Engineer: What surface does this minibinder cover on its target, an IrrE N-terminal-like domain-containing protein?

The target sequence is: MDKVKIGGIVYSVEIKEDLVGHTGNWGETNLKKTTIVLDSNMSKQRTDQTLVHEIVHGIFEEAGFEQDEDKVNRLGIVLYQVLKDNDFSFLRDERIINTKDGPYVVD

The starting binder is: SLEQQLRRLLYEAVSILDQFAEVFAGGPTPANHARFDDLLERFEDTARRINVVAARMRAEAAARGLSN

A model of the two together, with the target as the first chain:
């Protein structure tokens, strides 16, 4: 996935070499540049989980909610789990795209 | 049946996600902060229940394969 739409705004998704070494973070969301950046040295599962976490940061911002790392983390964990472990193919229509919780992160 | 239970729980999860969308569309009012907190707890609970039902379905499928 190289882009995701959040609240009508397209965020680019980029992989950066050794993001952890430069920033201490596995992923980052740049709200001004509408960019999500992920560390290059993570497993597929960890990369996908981190992406969902950063998407939730974008959702909070585009909805006008103050960033709250605890709530972002909790929602991201549950959202990733539910989407990864279950078949939501019955939702393959335009409403899934408008449900900010990330049809772009399902497998 | 477990399949019916799973189907109901997945629809409940979708309903919760739709309500999250309403909260985010309405913006960060005190009422929507309270709704967010409530929805988050309900989503966490629904996900736990989904995992229980899904695990039981996998166990029953494995038992049927062994009893063939």

Analyst: Its two helices cover a largely hydrophobic patch of helices and loops with a polar border. All structures and binding effects here are computed, not measured in a laboratory. Each variant is compared with the parent sequence, the best binder so far.

Engineer: How does Gly27Asn + Phe43Asn + Glu44Arg affect recognition of the target?

Analyst: Predicted recognition suffers greatly, with no reliable pose. Binder Gly27 hardly participates, but Phe43 covers target Leu75, Val78, Leu79 and Val82, and binder Glu44 forms a salt bridge with target Arg74. Lost hydrophobic packing and charge repulsion could both contribute.

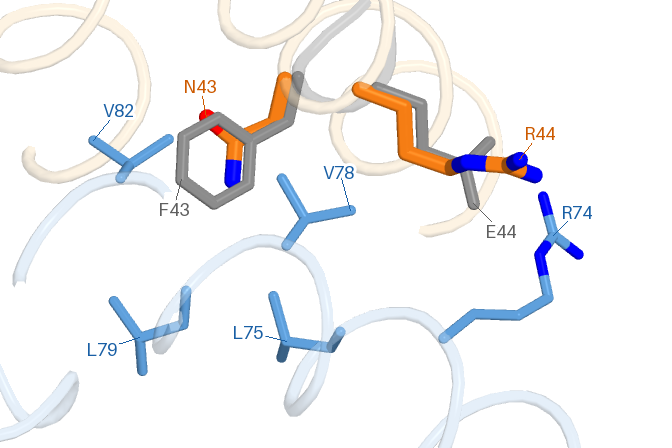
Phe43Asn + Glu44Arg is overlaid on the parent pose, old side chains gray and new ones orange, with target Arg74, Leu75, Val78, Leu79 and Val82 blue. Only one of the repeated predictions is pictured each time, with dashes for its possible hydrogen bonds; the text counts only contacts that most of the models share.

Engineer: Does Pro28Gln + Phe43Ile tend to improve or spoil binding?

Analyst: It is predicted to spoil it badly, leaving the placement uncertain. In the binder's loop, Pro28 rests against target Gly64 and Phe65. Glutamine may loosen that loop, while isoleucine lacks phenylalanine's broad ring.

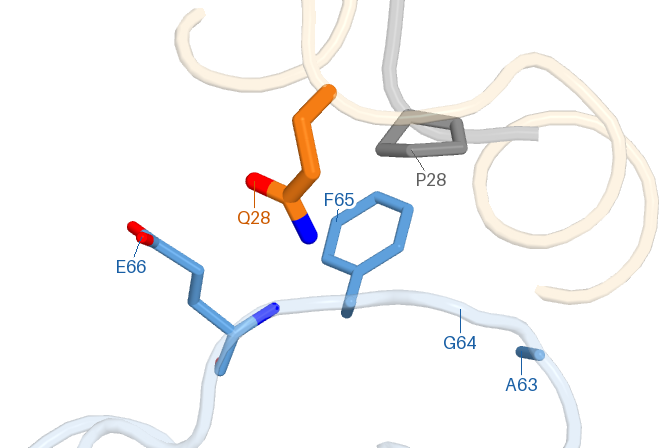
Pro28Gln appears beside target Gly64 and Phe65.

Engineer: Would Leu6Met + Pro28Lys be a step backward?

Analyst: Yes, modelled binding worsens sharply, without a dependable pose. Binder Leu6 only grazes target Asn86, so losing the rigid proline seems the likelier cause, though neither replacement is isolated.

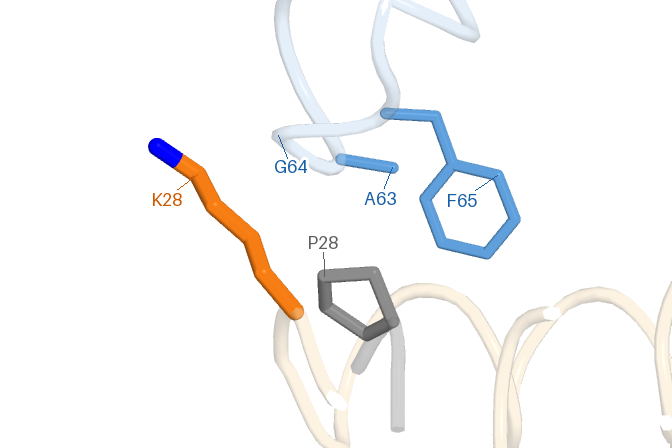
Pro28Lys appears with target Ala63, Gly64 and Phe65.

Engineer: What does Pro28Ala + Glu44Tyr do to recognition?

Analyst: Computed recognition suffers heavily, and no clear pose emerges. Alanine lacks the ring that meets target Phe65, and tyrosine cannot keep the salt bridge to target Arg74.

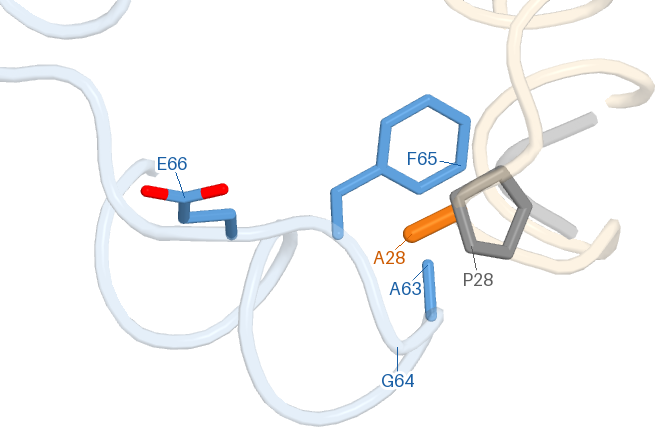
Pro28Ala is overlaid on the parent pose near target Gly64 and Phe65.

Engineer: Does Leu40Val + Ala47Leu help or harm binding?

Analyst: It harms predicted binding severely, with no trustworthy placement. On the binder's second helix, Leu40 lies against target Arg74 and Leu75, while binder Ala47 skims target Val78, Gln81 and Val82. Valine may leave a gap, and leucine may crowd its neighbours.

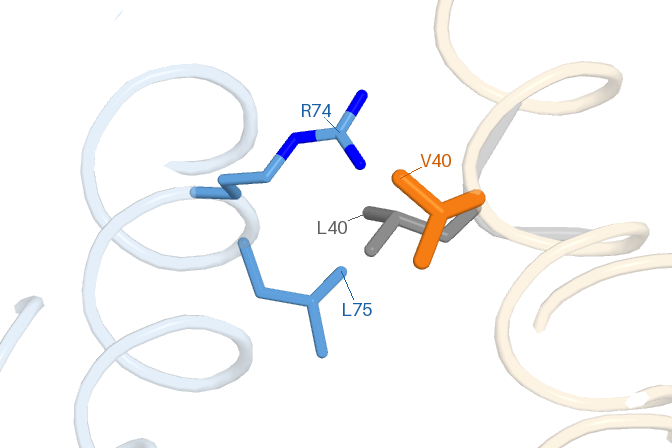
Leu40Val appears beside target Arg74 and Leu75.

Engineer: Would Asp18Gln + His33Glu be a setback?

Analyst: No, a predicted step forward, and it becomes the parent sequence. Binder position 18 has no lasting target contact before or after, and position 33 goes from packing against target Phe65 to brushing it. These contacts do not explain the gain.

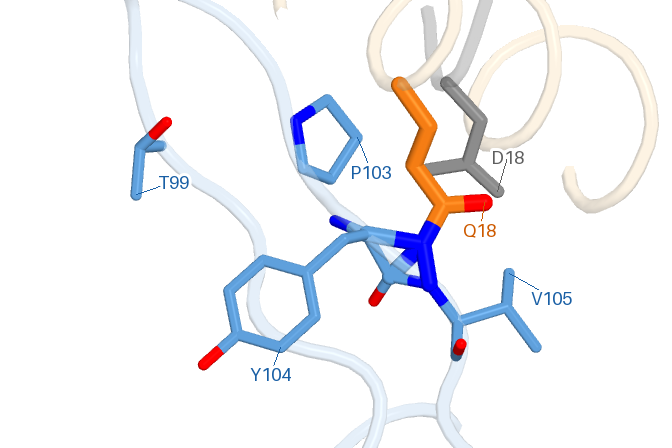
Asp18Gln appears with target Thr99, Pro103, Tyr104 and Val105.

Engineer: How does recognition respond to Leu10Glu + Tyr11Arg?

Analyst: Predicted recognition improves, and both replacements carry forward. On the binder's first helix, Glu10 keeps target Asn86 but releases Phe88 and Phe90, and binder position 11 also leaves target Phe90. Elsewhere, binder Val14 loses target Leu91, binder Phe24 gains target Leu75, and binder Phe20 and Phe24 reach target Lys100. Better seating of those rings may outweigh the losses.

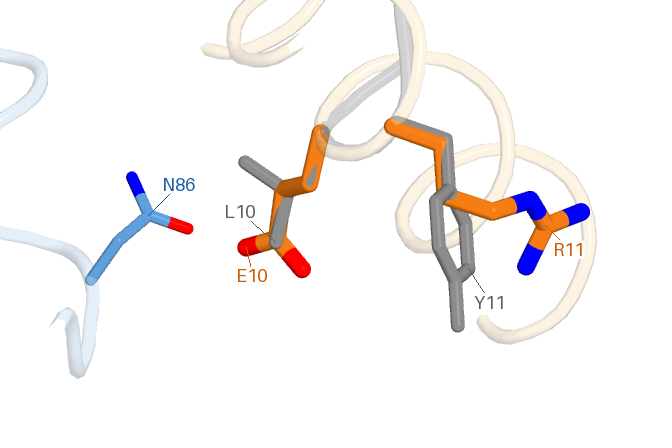
Leu10Glu + Tyr11Arg appears near target Asn86, with the old binder overlaid on the new pose.

Engineer: Does Phe20Glu + Phe24Ala improve or spoil binding?

Analyst: It spoils modelled binding badly, leaving no reliable pose. Both rings touch target Leu75 and Lys100, and binder Phe24 also covers target Ile59, Phe60, Ala63 and Phe65. Alanine probably underfills that hydrophobic patch, while glutamate puts charge beside it.

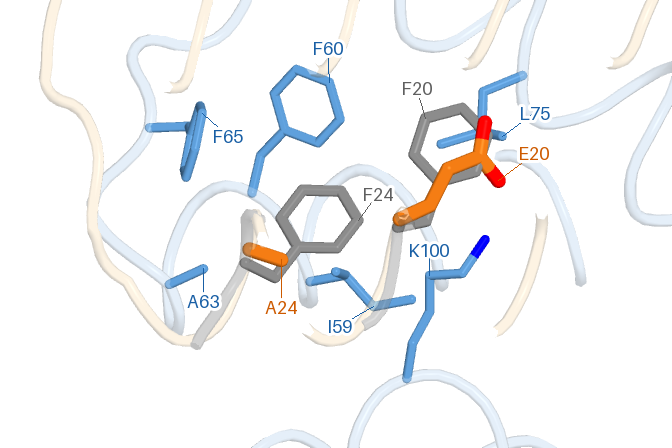
Phe20Glu + Phe24Ala is overlaid on the parent pose near target Phe60, Phe65 and Leu75.

Engineer: Would Val23Phe + Phe24Leu + Asp37Asn set the binder back?

Analyst: Yes, expected binding falls steeply, and the pose is uncertain. Enlarging binder Val23 may crowd target Phe65, leucine offers less surface than phenylalanine, and neutralising binder Asp37 removes its salt bridge to target Lys71.

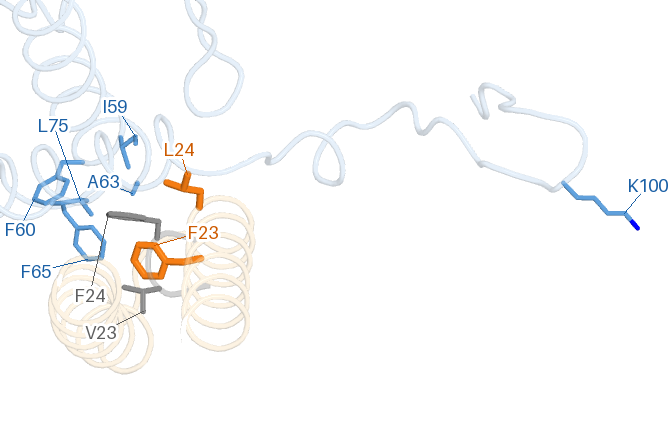
Val23Phe + Phe24Leu appears with target Ile59, Phe60 and Phe65.

Engineer: What is the effect of Phe24Leu + Phe36Val on recognition?

Analyst: Predicted recognition suffers greatly. Binder Leu24 retains target Phe60, Ala63 and Phe65 but misses Ile59, Leu75 and Lys100. Binder position 36 trades target Phe60, Lys71 and Leu75 for Phe65. Hydrophobic character apparently needs sufficient size here.

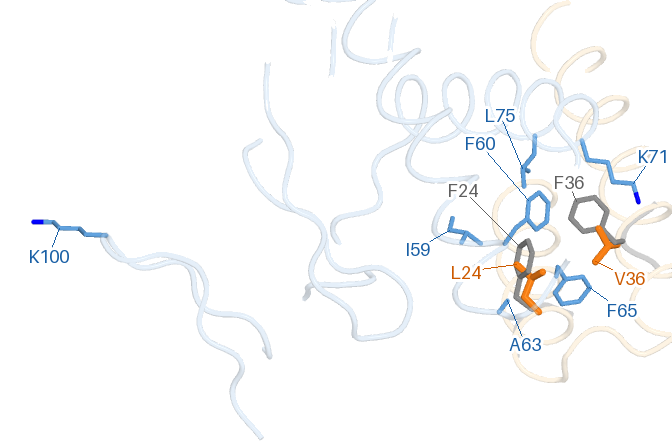
Phe24Leu + Phe36Val appears with target Phe60, Phe65, Lys71 and Leu75.

Engineer: Does Val23Ile + Glu44Asp strengthen or weaken binding?

Analyst: It greatly weakens computed binding. Binder Ile23 still meets target Phe65, and binder Asp44 keeps target Val78 but loses the Arg74 salt bridge. Binder Phe20 and Phe24 also lose some packing. Aspartate preserves the charge but may be too short.

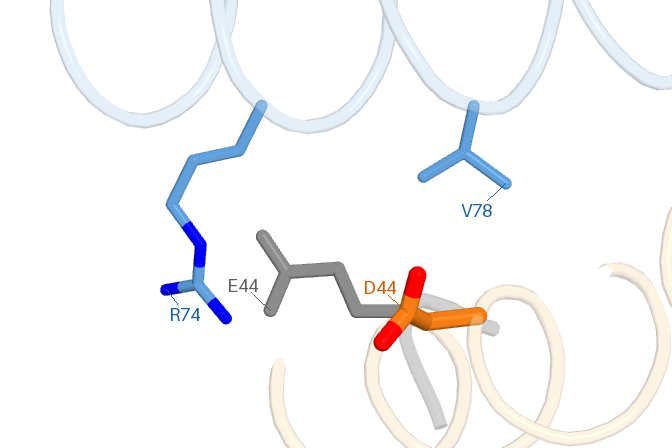
Glu44Asp appears beside target Arg74 and Val78.

Engineer: Would Phe24Gly + Pro28Asp + Glu44Arg be a step backward?

Analyst: Yes, a large one in the predictions, with no convincing pose. It removes both rings from beside target Phe65, probably loosens the backbone, and places a positive charge opposite target Arg74.

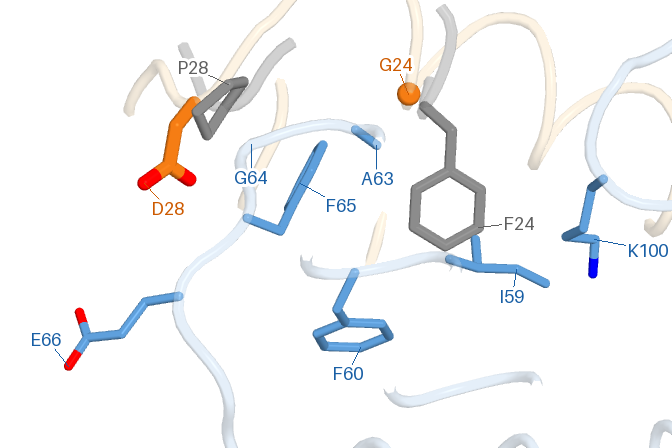
Phe24Gly + Pro28Asp is overlaid on the parent pose near target Phe60, Gly64 and Phe65.

Engineer: How does Glu10Leu + Leu17Arg + Gln18Asp affect recognition?

Analyst: Modelled recognition suffers severely, and the pose shifts. Binder position 10 loses target Asn86. Binder position 17 leaves target Leu79, Phe88 and Lys100, merely grazing Ile77 and Val78. Arginine probably suits that mostly hydrophobic site poorly, and a new salt bridge from binder Asp18 to target Arg74 does not compensate.

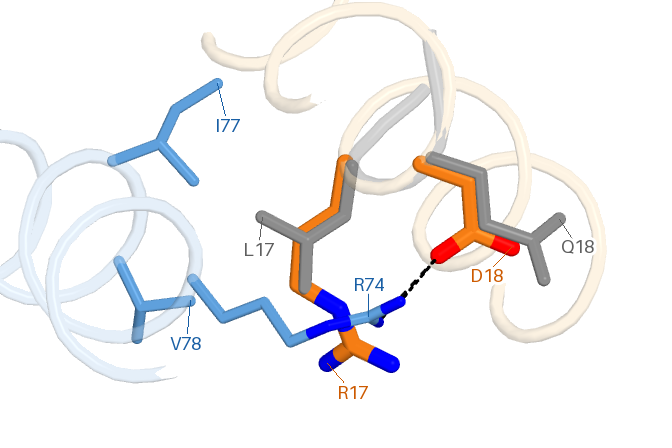
Leu17Arg + Gln18Asp appears near target Arg74, Ile77 and Val78, with the old binder overlaid on the new pose.

Engineer: Does Phe20Arg + Ile50Gln + Asn51Gln help or spoil binding?

Analyst: It is expected to spoil it badly, with the placement unresolved. Arginine brings charge toward target Leu75. Binder Ile50 only brushes target Gln81, but binder Asn51 hydrogen-bonds to it, and a longer amide may fit poorly.

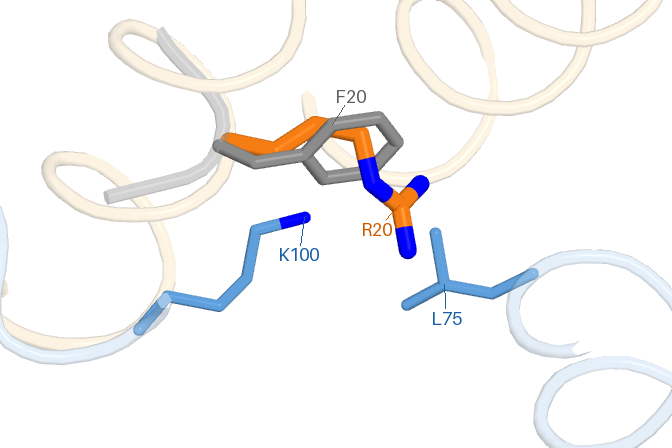
Phe20Arg is overlaid on the parent pose near target Leu75 and Lys100.

Engineer: Would Glu10Asn + Ala54Lys + Arg56Ala be a setback?

Analyst: No, predicted binding improves, making this the parent sequence. Binder Asn10 keeps target Asn86, and binder position 56 stays off the interface. Binder position 54, previously unengaged, now forms a salt bridge with target Asp85. That plausibly helps, although it is not isolated, and binder Phe20 and Phe24 lose target Lys100.

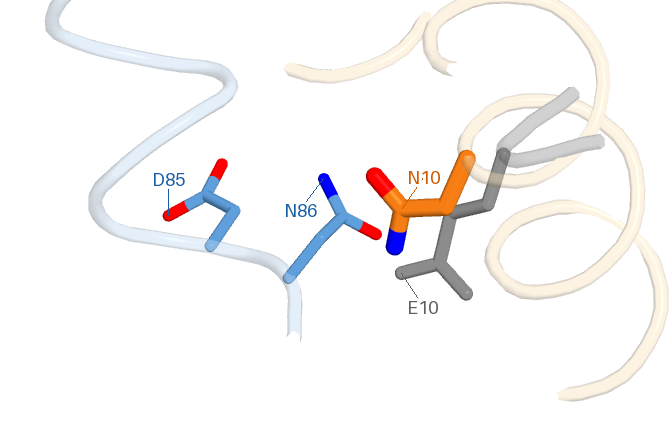
Glu10Asn appears beside target Asp85 and Asn86.

Engineer: What does Ser15Gln + Phe20Leu do to recognition?

Analyst: Predicted recognition looks essentially the same, so the parent sequence stays. Binder position 15 has no persistent contact either way. Binder Leu20 only skims target Leu75, and binder Ala13 loses target Val82, suggesting some tolerance for lighter packing there.

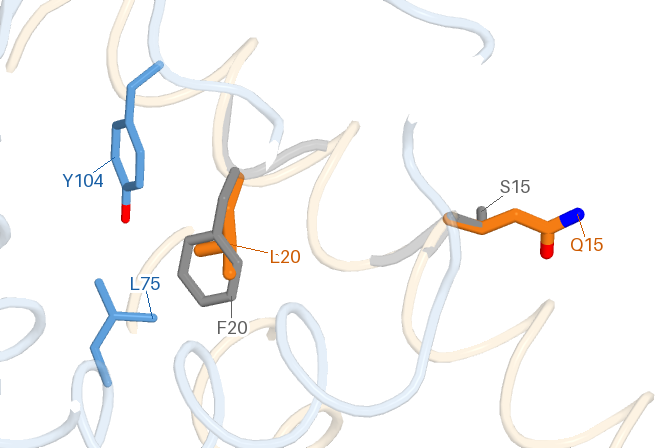
Ser15Gln + Phe20Leu appears with target Leu75 and Tyr104.

Engineer: Does Phe36Tyr + Glu44Arg improve or harm binding?

Analyst: It harms computed binding greatly, leaving no dependable pose. Tyrosine's hydroxyl may fit poorly among target Phe60, Lys71 and Leu75, but the charge reversal facing target Arg74 could account for the loss.

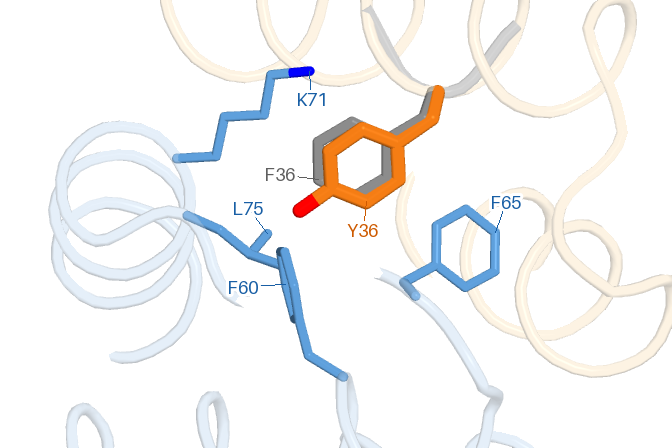
Phe36Tyr is overlaid on the parent pose near target Phe60, Phe65, Lys71 and Leu75.

Engineer: Would Val14Asn + Phe24Leu + Phe43Val be a step backward?

Analyst: Yes, predicted binding worsens. Binder Asn14 keeps target Phe88 but loses Asn86, and binder Leu24 loses target Phe60 and Leu75. Binder Val43 holds target Val78 but misses Leu75, Leu79 and Val82. Thinner hydrophobic coverage is a likely reason.

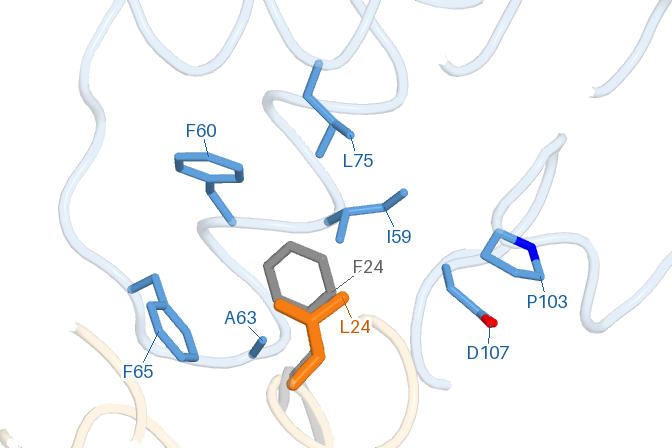
Phe24Leu appears with target Ile59, Phe60, Phe65 and Leu75.

Engineer: Which design is best overall?

Analyst: The one carrying Leu10Asn + Tyr11Arg + Asp18Gln + His33Glu + Ala54Lys + Arg56Ala, predicted to be far better than the start, with a confidently modelled interface.

Its sequence is: SLEQQLRRLNREAVSILQQFAEVFAGGPTPANEARFDDLLERFEDTARRINVVKAAMRAEAAARGLSN

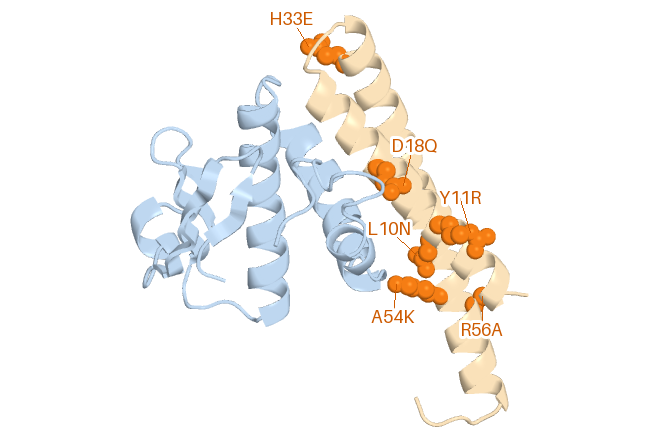
The final complex shows the target pale blue, the binder pale orange and side chains differing from the start as orange spheres.

Engineer: What does this target want from a binder?

Analyst: The predictions favor phenylalanines at binder positions 24, 36 and 43, covering the patch around target Phe60, Leu75 and Val78. Binder Leu17 and Leu40 support them, Pro28 fits against the target's loop, and binder position 20 appears to accept phenylalanine or leucine. Around that core, they favor binder Asp37, Glu44 and Lys54 opposite target Lys71, Arg74 and Asp85 respectively, and binder Asn51 opposite target Gln81. Binder positions 10, 11, 18 and 33 accommodate polar side chains.

Because the replacements come in groups, individual preferences remain inferences. The predictions disfavor shrinking the central rings, putting charge into the hydrophobic patch, replacing the loop proline, and shortening or reversing the charge of the glutamate facing target Arg74.